The target is a bacterial META domain-containing protein.

Target sequence: MLALSSAGAAPARMHPLHTTLTQVTYEGGAATLWVRAFADDFARGVAAHHGPAGTDPTLAYLGGSVGVWDRSGRRVGLTGCGRRVSDNLRWFCLRAPAPHGLTGMRLLVSLQFAVYDDQVNVVQVDAGGRRNSLLFVSGDTPKRLP

Starting minibinder sequence: MKKISELPGTPEEREFLTGLIDIAAGRPSGLKKYSKEMLSRAAAHAKELYESGNEEMAIDLARTVLKLLKARQ

This is the structural model for those sequences.
């Protein structure tokens, strides 16, 4: 086989592990989720995601890759609340109605699972004076919000 | 901010977290088995979580990353 195939594939750089961070806060009957992703990883996720025609591809990707379910198991709609660019990072604000608090709700962050087998999606939940965390790897199902 | 020695985990997991934070802070790291470039993104996340007071998630992230790295061998 080709002895040097890996040596010539990635000029100058090793293959870093892939991660995102989502920060969830709660106030005023709504959950706010700030998603932080590396720009190149996110762009590949968007490119691989075939959302509805006529839809902002970034919002389509986020809506398909960040899922929030209420206590009844019904998926809640997410709305965009801002974006920020910082060096090689992209931040995206999403908001979910949560009129009864986060208790009983579930979250799935599946960003980049379709493109990276080593993806880890980190979630920090800061609500009710408590800090909690969730991790998502490929194959995980929605997890209860604390 | 809790000391890393107080976090739930094995000694290996705590050592790995310490190494990730050192990498992200630009300090010498004891993690010789893996390249700093390979760990750079996880290191940044671990340091951010630890410094924001989400210390148990920082160790949980370190544990998860360590498992993934071992599976890649």

All structures and binding effects here are computed predictions, not measurements.

Problem 1. What happens when the starting binder receives E37A in helix 2 and R72H in helix 3?

Solution. The variant ranks about level with the start, which remains the working design. Neither is placed confidently on the target, so contacts cannot explain the result.

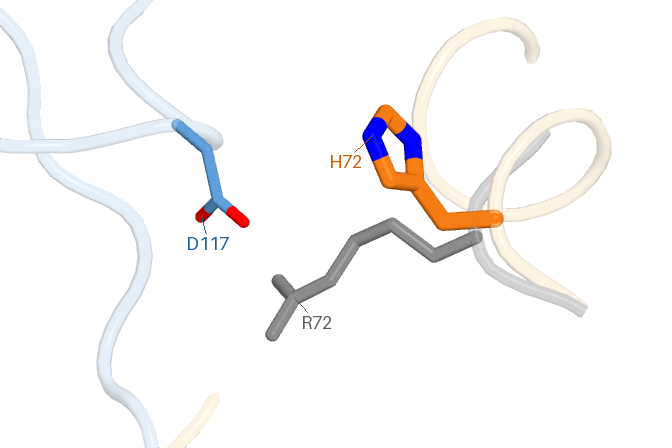
R72H near target D117, with the old binder laid onto the new pose, the old side chain gray, the new one orange and target residues blue. Here and below, any dashes link polar atoms that lie close in one sampled model; a bond that most other predictions lack is treated as absent in the text.

Problem 2. How does S40M in helix 2 fare?

Solution. The prediction hardly moves, and the swap is dropped. A longer, nonpolar side chain here leaves the binding mode uncertain.

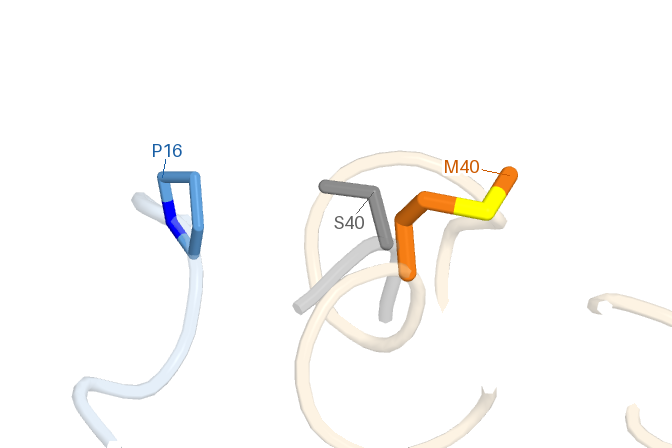
S40M beside target P16.

Problem 3. What comes of combining E37M and R72S with the loop swap G53D?

Solution. The rank is essentially unchanged, and none is kept. Despite the redistributed charge, there is still no reliable pose to interpret.

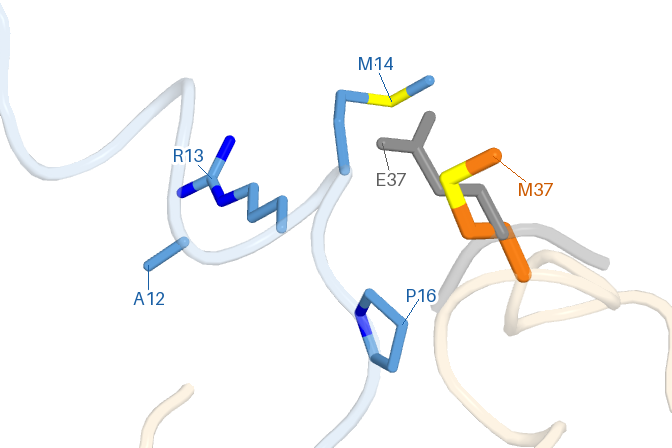
E37M with target A12, R13, M14 and P16.

Problem 4. Does E37S alone make a difference?

Solution. It is expected neither to help nor to hurt, so E37 stays. Trading the acid for a small polar group leaves the docking unresolved.

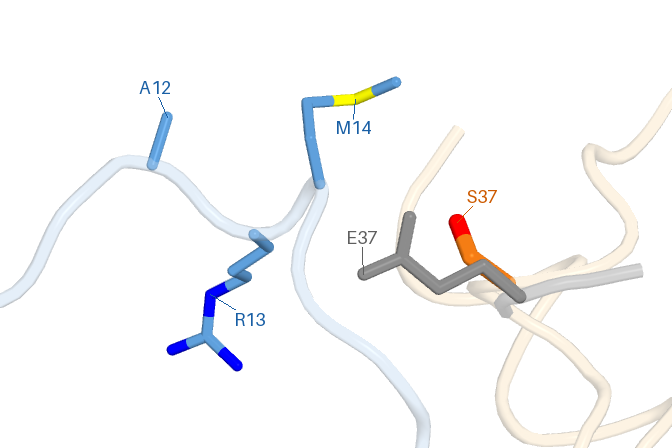
E37S with target A12, R13 and M14.

Problem 5. What about M38V, the next position along helix 2?

Solution. It roughly ties with the start and is set aside. Neither flexible methionine nor branched valine gives a trustworthy placement.

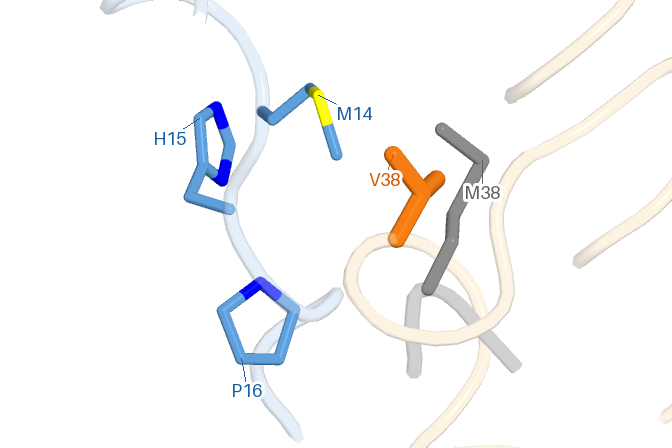
M38V near target M14, H15 and P16.

Problem 6. How do R41Y in helix 2 and L61Y and R72F in helix 3 perform together?

Solution. This aromatic set ranks lower and is discarded. With both poses uncertain, the loss cannot be traced to any contact or single swap.

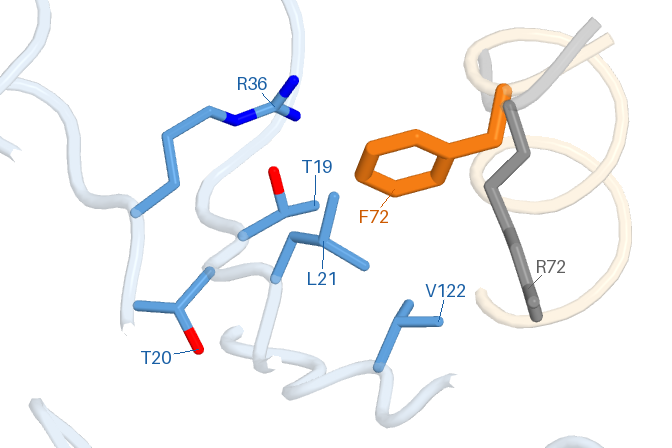
R72F with target T19, L21, R36 and V122, the old binder laid onto the new pose.

Problem 7. What follows from H45L and E48I in helix 2?

Solution. The pair comes out far ahead in the prediction and enters the working design. The binder now has a confident pose, with L45 resting against target strand residues T19, L21 and V122, while I48 only grazes target L21 and R36. Leucine plausibly suits this largely nonpolar patch better than polar histidine does, though the trial does not separate the swaps.

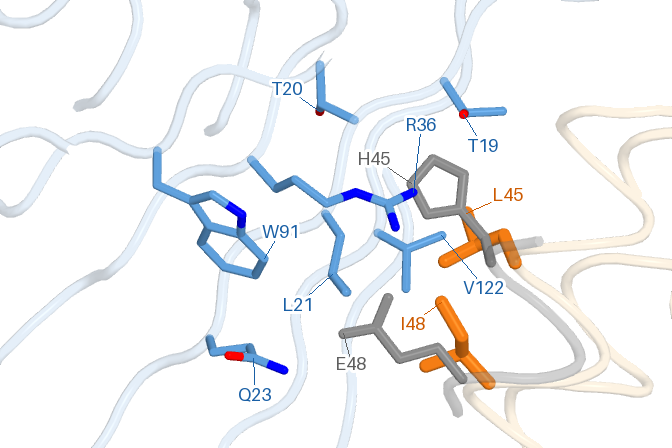
H45L and E48I with target residues including T19, L21, R36 and V122.

Problem 8. What is the effect of L45D together with L61Y and T64H in helix 3?

Solution. They are expected to reduce affinity sharply and are not kept. Binder D45 gives up leucine's packing for a hydrogen bond to target T19 and a salt bridge with target R36. Binder L61 and T64 both lie against target L135, whereas Y61 meets target V122 and H64 meets target V120. The new polar bonds may not repay the cost of stripping water from a charge at a nonpolar patch, but any of the swaps could contribute.

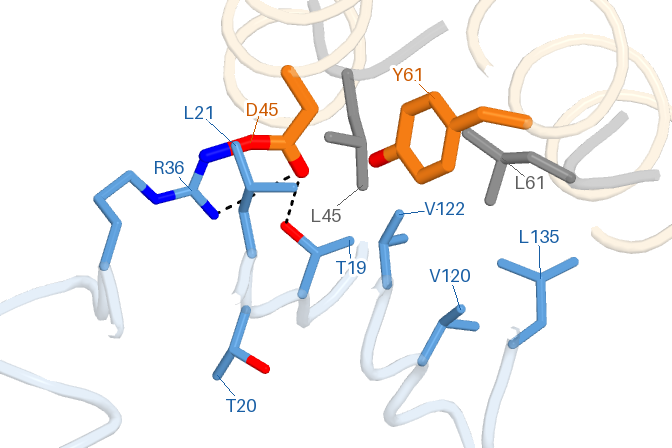
L45D and L61Y with target T19, L21, R36, V120, V122 and L135.

Problem 9. Where does R41V in helix 2 rank?

Solution. It ranks far lower, so R41 stays. The arginine lies against target P16 and F38 and forms salt bridges with target D40 and D41. Short, uncharged valine cannot offer that combination, and the variant loses its confident placement, suggesting that arginine anchors the binder.

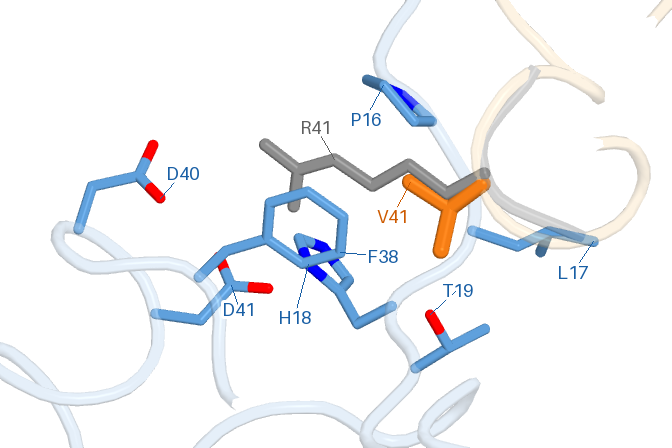
R41V with target P16, F38, D40 and D41, the variant laid onto the earlier design's pose.

Problem 10. How does L45S fare alongside the loop swaps S35V and G53W?

Solution. The variant falls far behind in the prediction and is dropped. In the working design, S35 only brushes target M14 and G53 target R131, while L45 sits against target T19, L21 and V122. Losing that leucine is a likely cause, but the swaps are combined and the new pose is unreliable.

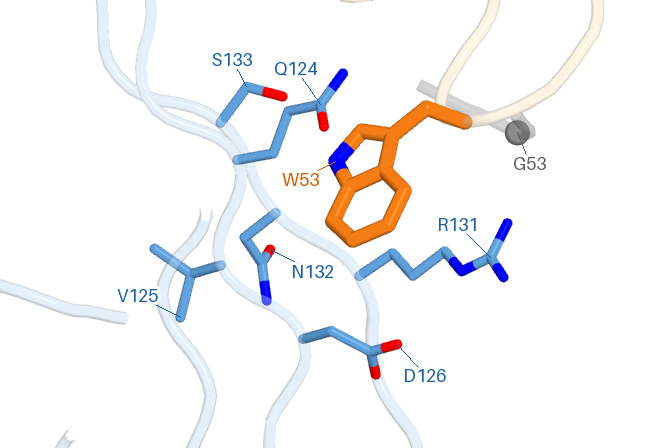
G53W near target Q124, R131, N132 and S133.

Problem 11. Does the isomer swap L68I in helix 3 matter?

Solution. It is expected to enhance affinity and joins the working design. Binder L68 skims target D117, D118 and V120, whereas I68 settles against target D118, and binder R72 gains a salt bridge with target D117. Branching nearer the backbone may fit better against this target loop.

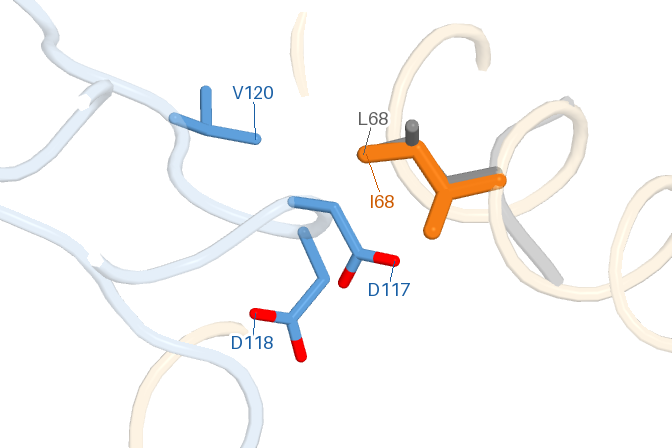
L68I with target D117, D118 and V120.

Problem 12. What do I48Q in helix 2 and T64I in helix 3 do?

Solution. Together they rank much lower, and neither is retained. Binder Q48 hydrogen-bonds to target Q124, which I48 only grazes. Binder I64 keeps threonine's contact with target L135 but exchanges target V120 for V137. Elsewhere, binder L45 loses target V122, L49 loses target Q124, and S52 loses its backbone hydrogen bond to target R131. The interface appears to shift at a cost the new bond cannot cover.

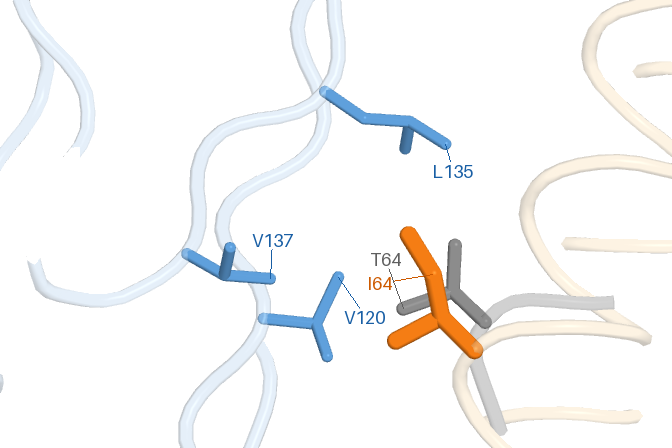
T64I with target V120, L135 and V137.

Problem 13. What does the loop swap G53D do on its own?

Solution. Predicted binding is about the same, so G53 stays. Aspartate forms a salt bridge with target R131, which glycine scarcely reaches. Water may compete for these charges, leaving little net gain.

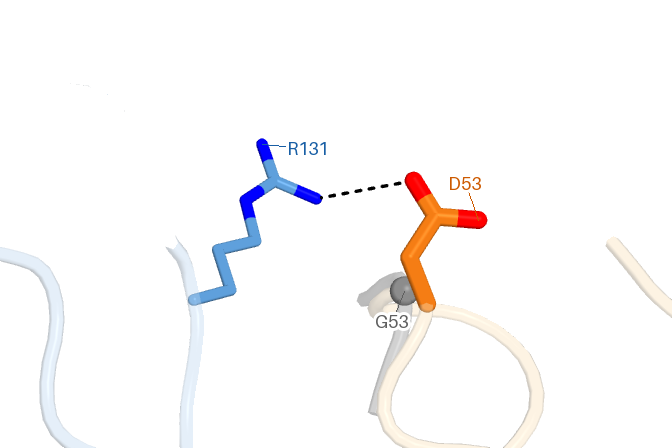
G53D beside target R131.

Problem 14. How does T64L alone compare with the working design?

Solution. It is expected to hurt greatly and is rejected. Binder L64 keeps target V120 but trades target L135 for V137. Binder N54 moves its hydrogen bond from target Q124 to S133, I68 loses its packing against target D118, and R72 leaves target D117 for the backbone of target H15. As with isoleucine, a residue larger than threonine seems to disturb the fit well beyond its own site.

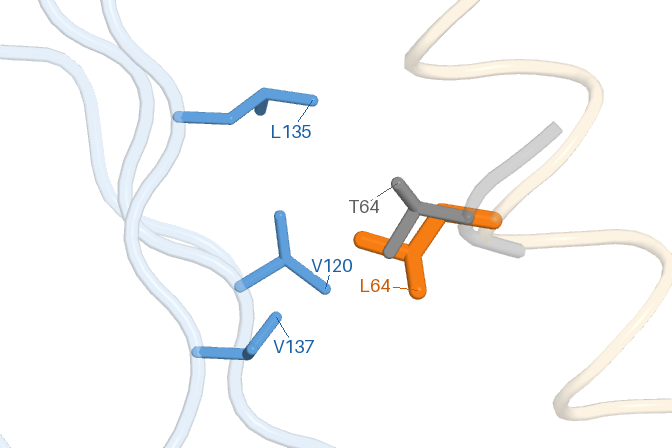
T64L with target V120, L135 and V137.

Problem 15. What results from D60S in helix 3?

Solution. The ranking holds steady, and the swap is not adopted. Either residue makes only glancing contact with target L135. Binder R72 loses its salt bridge with target D117, which suggests that this bridge is dispensable.

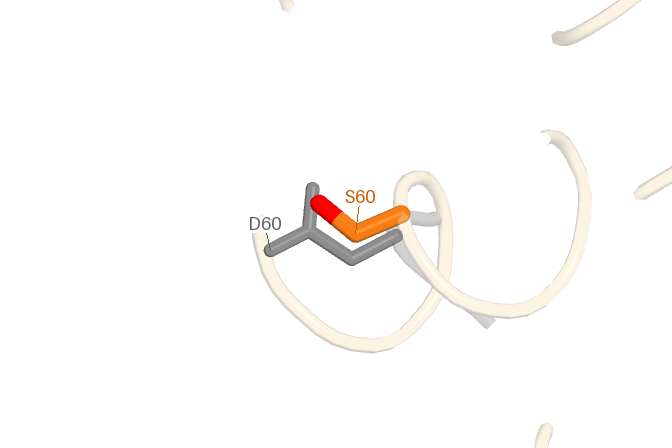
D60S, with no target residue close enough to be drawn.

Problem 16. How do E37V in helix 2 and D60T and L61F in helix 3 fare?

Solution. They come out ahead in the prediction, and all are carried forward. Binder V37 nestles against target P16, which glutamate only skims, while T60 remains marginal. Binder F61 keeps leucine's contact with target L135 and also reaches target T19, V120 and V122. Binder M38 gains packing against target L17, and R72 loses its bridge to target D117. Broader nonpolar contact probably explains the gain, although no swap is isolated.

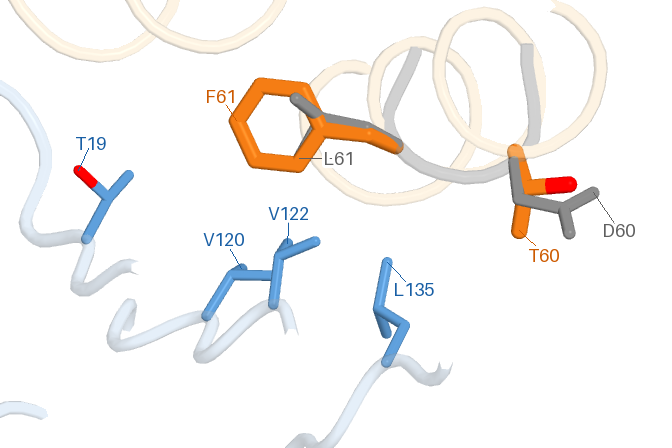
L61F and D60T with target T19, V120, V122 and L135.

Problem 17. What about I68V and L69K in helix 3?

Solution. The pair ranks lower and is left out. Binder position 68 still meets target D118, and position 69 still meets target L17. Binder R72 regains its bridge to target D117, but M38 loses target L17. A smaller valine, or a charged lysine beside a target leucine, may give poorer packing.

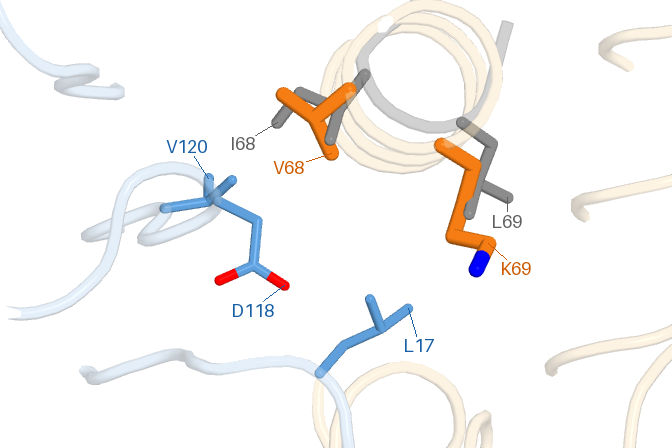
I68V and L69K with target L17, D118 and V120.

Problem 18. Does adding a hydroxyl through F61Y change anything?

Solution. The two designs are about even in the prediction, so F61 stays. Tyrosine keeps target V120, V122 and L135 while losing target T19, suggesting that the ring's nonpolar contacts matter most.

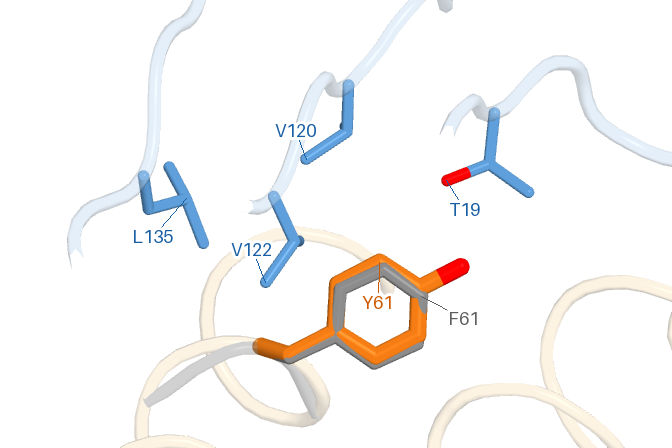
F61Y with target T19, V120, V122 and L135.

The best design overall comes from trial 16. It carries E37V, H45L, E48I, D60T, L61F and L68I, and it ranks far higher than the start, with a confidently predicted interface.

Final sequence: MKKISELPGTPEEREFLTGLIDIAAGRPSGLKKYSKVMLSRAAALAKILYESGNEEMAITFARTVLKILKARQ

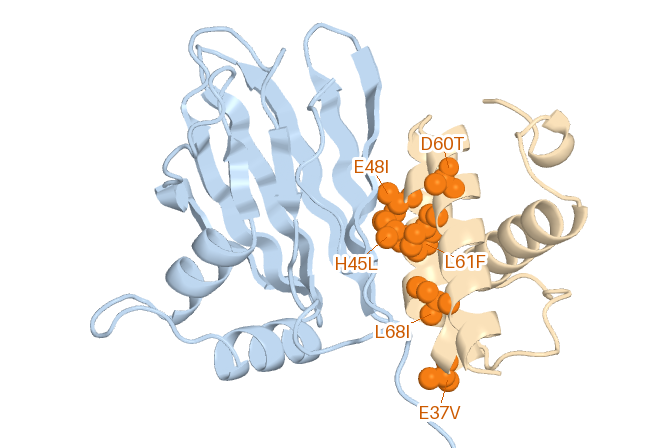
The whole final complex, with the target pale blue, the binder pale orange and side chains that differ from the start as orange spheres.

Against this target, the predictions favor nonpolar side chains from binder helices 2 and 3 covering the strand surface. Leucine at 45 meets target T19, L21 and V122, and phenylalanine or tyrosine at 61 covers target V120, V122 and L135. Binder L49 and M57, never varied, extend this patch. Beside it, the predictions prefer compact threonine at 64.

Around that core, they favor arginine at binder position 41, reaching target D40 and D41, and isoleucine at 68 against target D118, which binder R72 also bridges. Nonpolar binder V37, M38 and L69 cover the target loop at P16 and L17, while polar binder S52 and N54 hydrogen-bond to target Q124.

The predictions argue against trading binder R41 for a short nonpolar residue or enlarging T64 and, on evidence from combined swaps only, against a polar or acidic residue at 45. Extra salt bridges to target R131 or D117 show little predicted benefit of their own and do not appear worth any loss of packing.